Q: The target is a dinitrogenase iron-molybdenum cofactor biosynthesis domain-containing protein from the FCB group: MKIAIPLVSGKLSSHFGHCDQFGIYEIEENKIVSTKMENPPGHEPGALPKWLKENSVTLVLAGGMGSRAQNLFESFGIHVSIGVPSWTPEEIVKAYLEDKLPIGDNICDH

The starting antibody Fv, numbered sequentially along each chain, is: VH: QVQLQESGPGLVKPSQTLSLTCSFSGFSLSTIGIGVGWIRQPSGKGLEWLAHIYGSGSKNYNPSLKSRLTISKDTSKNQVSLKITSVTAADTAVYFCAHDREEYDTTDYWGQGTLVTVSS VL: DIQMTQSTSSLSASVGDRVTITCRASQSINLKLNWYQQKPGKAVKLLIYYASVLYSGVPSRFSGSGSGTDYTLTISSLQQEDFATYFCQQGASPAVTFGQGTKLEIK

A: All structures and binding outcomes here are computed predictions, not measurements.

Q: Does VH Y104F with VL L31K give better affinity than the starting template has?

A: No, predicted affinity is far poorer. In the template, VH Y104 in CDR-H3 rests against target G17, and VL L31 in CDR-L1 against target S14. The edits remove a hydroxyl and replace a hydrophobic side chain with a charged one. The candidate cannot be placed reliably on the target, and neither edit can be singled out. The template stays.

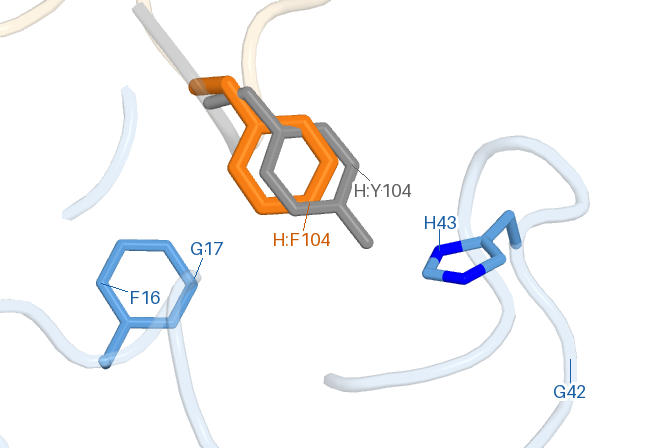
VH Y104F is shown with target F16, G17, G42 and H43, with the old side chain gray, the new one orange and target residues blue. Each close-up shows one of several predicted models, with close polar atoms joined by dashes; the description keeps to bonds found in a majority of the models.

Q: Is VH I34A and D105E with VL N30G a gain, a loss or neutral for binding?

A: A large predicted loss. In the template, VH I34 touches target P45, VL N30 hydrogen-bonds to the backbone of target G63, and VH D105 bonds to the backbone of target G66 through A69. A helix begins there, and its exposed amides generally suit a carboxylate. Any of the edits could upset the fit, but there is no dependable complex to inspect.

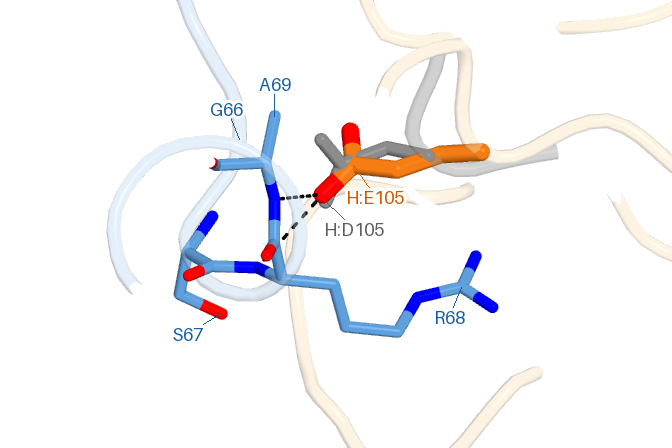
VH D105E is shown with target G66, S67, R68 and A69.

Q: If I drop VL G91S from the panel, do I miss a better binder?

A: No, predicted binding declines sharply on this template. VL G91 in CDR-L3 makes a backbone-to-backbone hydrogen bond with target S67. Serine may restrict the loop in this setting, though the candidate's placement is too uncertain to confirm that.

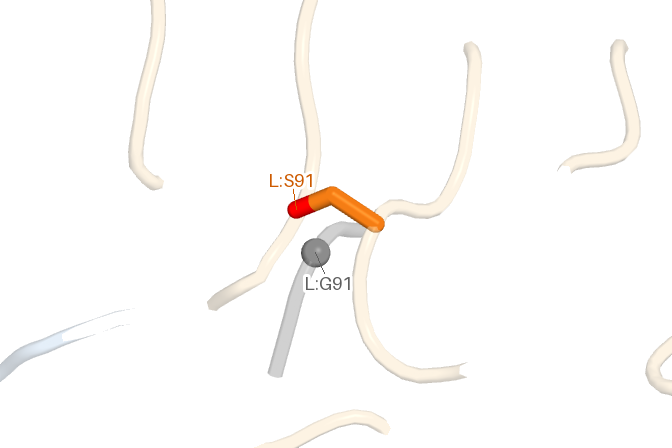
VL G91S is shown, with no target residue near enough to draw.

Q: Does VL S93H reduce affinity?

A: Yes, predicted affinity decreases. The backbone of VL S93, also in CDR-L3, hydrogen-bonds to target S67. A bulkier ring might disturb that arrangement, but no trustworthy binding position emerges to show how.

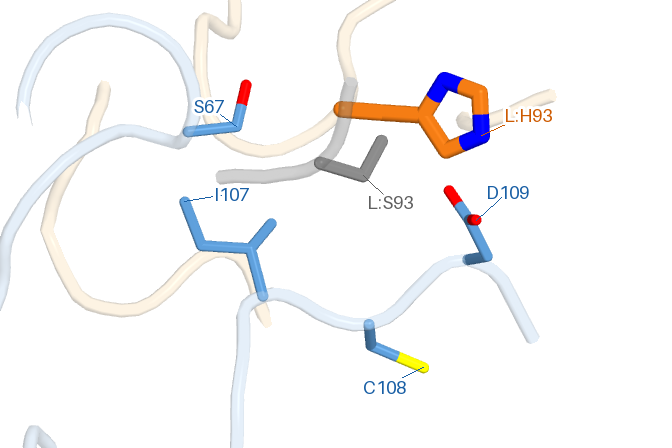
VL S93H is shown with target S67, I107, C108 and D109.

Q: Is complex formation favoured or disfavoured by VH Y104T?

A: It is predicted to be disfavoured. Threonine gives up the tyrosine's contact with target G17 and finds no stable replacement. VH R101 also loses target H43 and P45, and VH I32 trades its backbone bond with target G46 for simple packing. Despite added contacts with target R68, this suggests that the tyrosine helps position the surrounding loops.

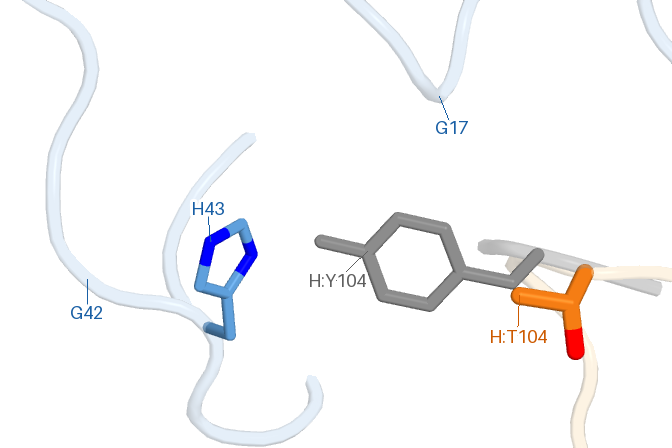
VH Y104T is shown with target G17, G42 and H43.

Q: Does VH R101I with E102M leave the target bound more firmly than the template does?

A: No, less firmly in the prediction. In CDR-H3, VH R101 hydrogen-bonds to the backbone of target H43 and lies against target P45, while VH E102 pairs backbones with target A69. Isoleucine cannot donate a side-chain hydrogen bond, which may matter, but the edits come together and yield no reliable complex.

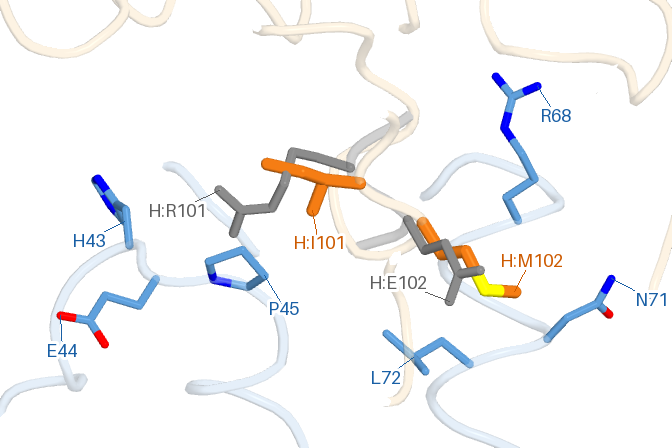
VH R101I and E102M are shown with target H43, P45, R68 and L72.

Q: Does VH N60D with VL N30L give better affinity?

A: Yes, predicted affinity is better, and this candidate becomes the template. VH N60 in CDR-H2 has no lasting target contact, whereas aspartate forms a salt bridge with target R68. VL N30L exchanges a hydrogen bond to the backbone of target G63 for packing against target I82 and I107. Both charge pairing and hydrophobic contact plausibly help, though their shares are unknown.

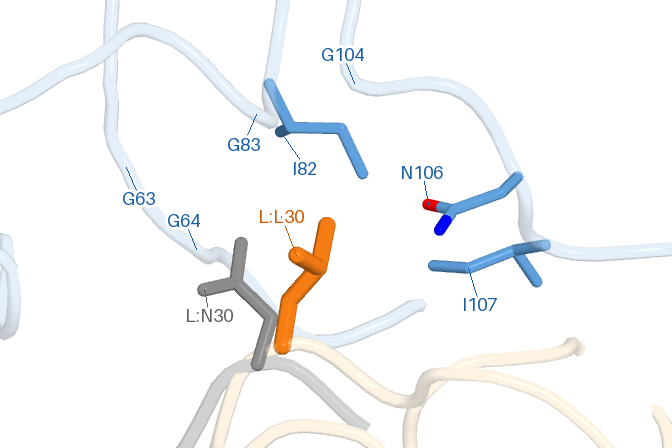
VL N30L is shown with target G63, G64, I82 and I107.

Q: How would you label VH I32S, E102R and D105G together: gain, loss or neutral?

A: A large predicted loss, with no credible bound arrangement. VH I32 in CDR-H1 normally lies against target F76, while VH E102 and D105 both touch target R68. The edits shrink a hydrophobic side chain, put positive charge near that arginine and remove the carboxylate at the helix start. Each could hurt.

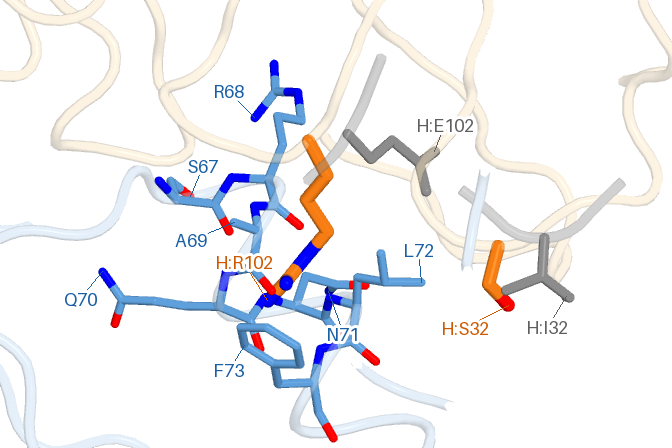
VH I32S and E102R are overlaid on the template's pose, with target S67 through F73.

Q: Would leaving out VH D105G alone mean missing a better binder?

A: No, predicted binding falls steeply, and the candidate has no dependable placement. Glycine cannot reproduce the aspartate's side-chain bonds to the backbone of target S67, R68 and A69. Because this edit stands alone, it suggests that capping this helix anchors the interface, although added loop flexibility could also contribute.

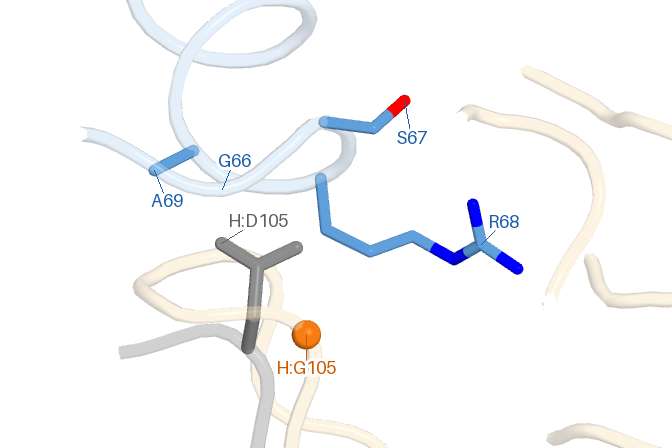
VH D105G is overlaid on the template's pose, with target G66 through A69.

Q: Does VL G91S reduce affinity on the current template?

A: No, predicted affinity holds steady, and the template stays. Serine keeps the backbone pairing with target S67 and adds further hydrogen bonding to it. The same edit is very damaging in the starting design, so VH N60D and VL N30L together appear to make it tolerable.

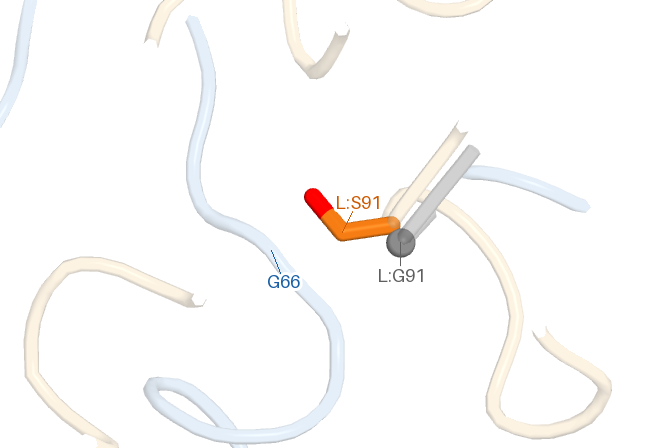
VL G91S is shown with target G66.

Q: Does VL K32S favour or disfavour complex formation?

A: It favours it in the prediction, and joins the template. VL K32 in CDR-L1 presses against target M65 and G66, which serine only grazes. VH D105 gains a bond to the backbone of target G66, while VH E103 shifts contacts from target G46, A47 and L48 toward P45. Removing the long lysine may let CDR-H3 settle against the helix start.

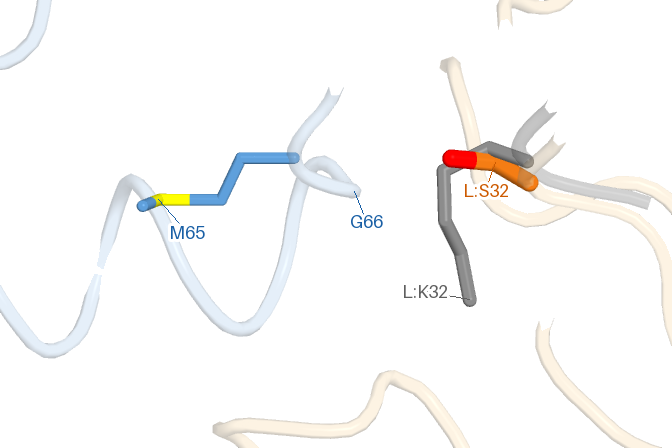
VL K32S is shown with target M65 and G66.

Q: Is the target held more firmly with VH H52R and D105E plus VL Y50D?

A: No, the modelled hold is weaker. VH H52R still touches target R68 but brings a like charge close to it. VH D105E keeps the helix contacts while losing the bond to target G66. VL Y50D in CDR-L2 loses target G64, keeps H15 and picks up H18. Repulsion and lost aromatic packing may outweigh a new salt bridge between VH E102 and target R68.

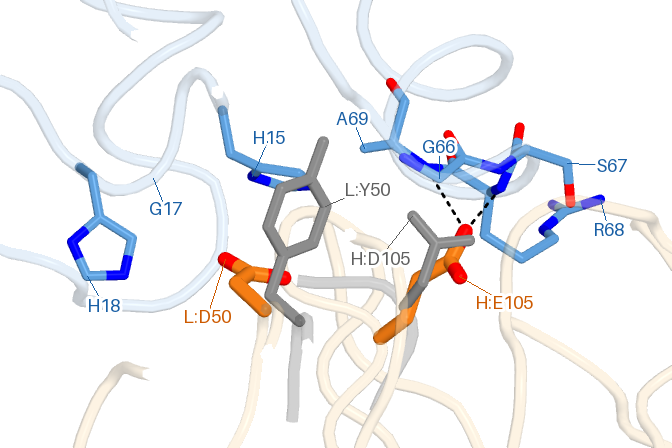
VH D105E and VL Y50D are shown with target H15, H18 and G66 through A69.

Q: Does VH Y54H with S58H improve on the template's affinity?

A: No, predicted affinity is about equal, so neither CDR-H2 edit is kept. VH H54 still lies against target R68, though it lacks the tyrosine's hydrogen bond there and its packing with target N71. VH position 58 only skims target N71 either way. A smaller ring may therefore suffice beside the arginine.

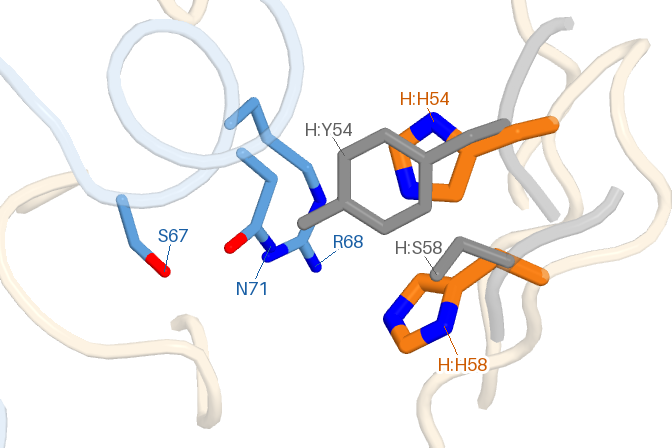
VH Y54H and S58H are shown with target S67, R68 and N71.

Q: Is VH I32P and G33F with VL S93L a gain, a loss or neutral?

A: A large predicted loss. VH F33 reaches target P45, G46, P49, L72 and F76, and VL L93 spreads across target I107 through D109. However, proline, which has no backbone amide hydrogen, loses VH I32's bond to target G46 and its contact with F76. VH E103 also loses target P45 and L72, and VH Y104 loses target H43. The new bulk may displace CDR-H3, though no edit is isolated.

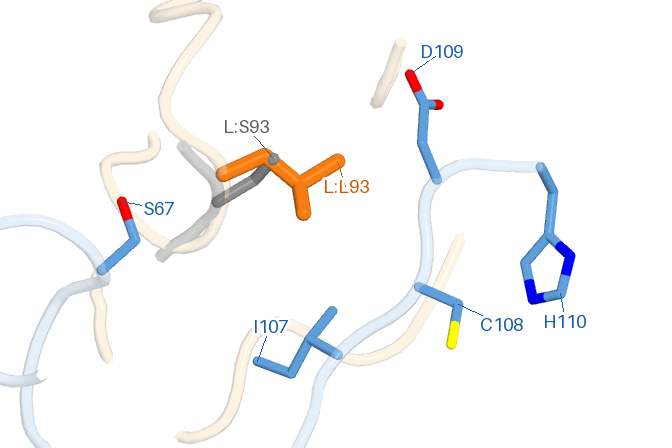
VL S93L is shown with target S67 and I107 through H110.

Q: If I set aside VH I34M, do I overlook a better binder?

A: No, it is predicted to bind about the same, and the template stays. Methionine rests against target P45 just as isoleucine does, so either hydrophobic side chain seems adequate at this CDR-H1 position. Some packing appears elsewhere, while VH I32 loses its backbone bond with target G46.

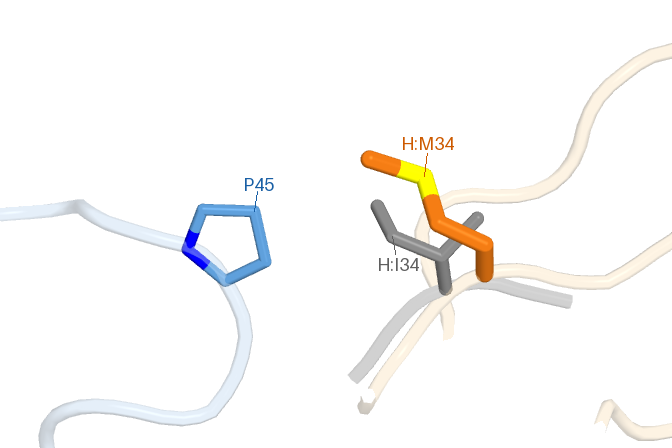
VH I34M is shown with target P45.

Q: Do VL V53K, G91S and A92L together reduce affinity?

A: No, predicted affinity increases, and all three enter the template. VL A92L trades packing against target I107 for a backbone bond with target S67, which VL S91 also holds. VL K53 only brushes target G17 and H18, much as valine brushes H15. VH E103 shifts from target P45 toward G46, L48 and P49, while VH D105 loses its bond to target G66. A better-seated CDR-L3 backbone may explain the gain, but no single edit earns the credit.

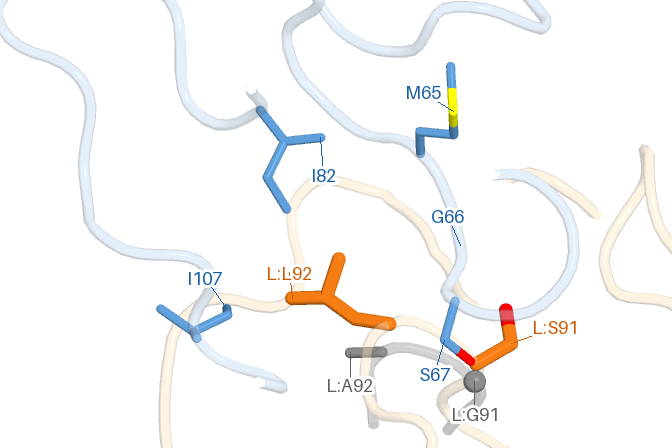
VL A92L and G91S are shown with target M65, G66, S67, I82 and I107.

Q: Is complex formation favoured or disfavoured by VH E102Y with VL L30S and S52N?

A: Strongly disfavoured, by prediction, so the template stays. VL L30 nestles against target G64 and I82, which serine scarcely reaches. VH Y102 keeps the glutamate's contacts and adds target L72, and VL position 52 remains peripheral. VH E103 loses target L48 and P49. Lost leucine packing is a plausible cause, though the tyrosine could also disturb CDR-H3.

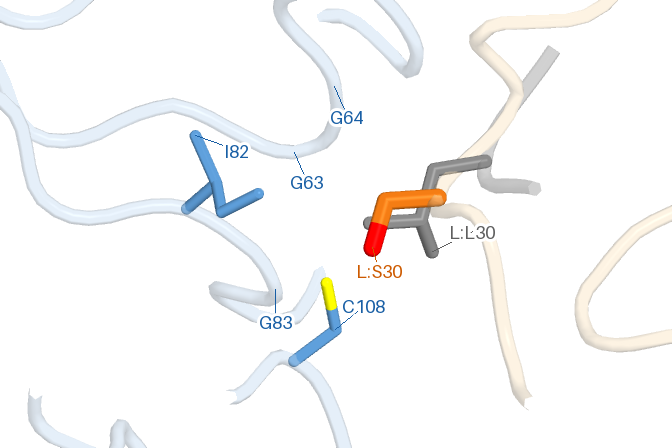
VL L30S is shown with target G63, G64, I82, G83 and C108.

Q: Which design comes out best overall?

A: The one carrying VH N60D and VL N30L, K32S, V53K, G91S and A92L: VH: QVQLQESGPGLVKPSQTLSLTCSFSGFSLSTIGIGVGWIRQPSGKGLEWLAHIYGSGSKDYNPSLKSRLTISKDTSKNQVSLKITSVTAADTAVYFCAHDREEYDTTDYWGQGTLVTVSS VL: DIQMTQSTSSLSASVGDRVTITCRASQSILLSLNWYQQKPGKAVKLLIYYASKLYSGVPSRFSGSGSGTDYTLTISSLQQEDFATYFCQQSLSPAVTFGQGTKLEIK

It is predicted to bind far better than the start, with a confidently modelled interface.

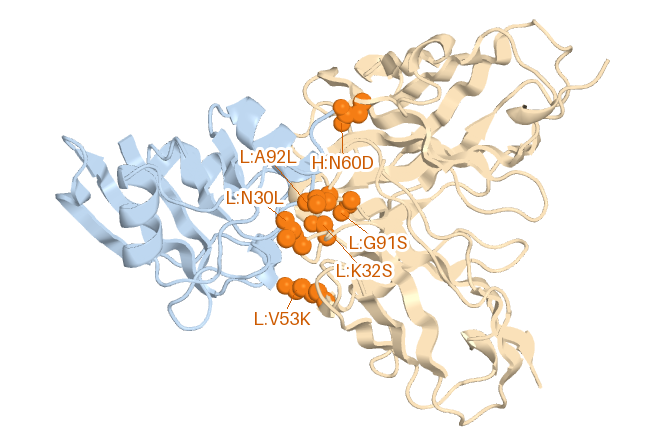
The whole final complex is shown with the target pale blue, the binder pale orange and side chains that differ from the start as orange spheres.

Q: What does this target want from a binder?

A: The predictions favour a close grip on the helix beginning at target S67. Aspartate at VH 105 caps it, while the backbone of VL 91 through 93 bonds to target S67. Target R68 suits an acid at VH 60 and rings at VH 52 and 54. Nearby, the favoured choices are leucine at VL 30 against target I82 and a small serine at VL 32, which ends up hydrogen-bonded to target H15.

Around target H43 through P49, the predictions favour keeping VH R101, E103 and Y104 for hydrogen bonding, with hydrophobic residues at VH 32 and 34.

They argue most directly against VH D105G, VH Y104T and VL S93H. Combined edits also caution against positive charge beside target R68, proline or added bulk at VH 32 and 33, and shrinking VL 30. Serine at VL 91 depends on context, and is tolerated only in the templates already improved elsewhere.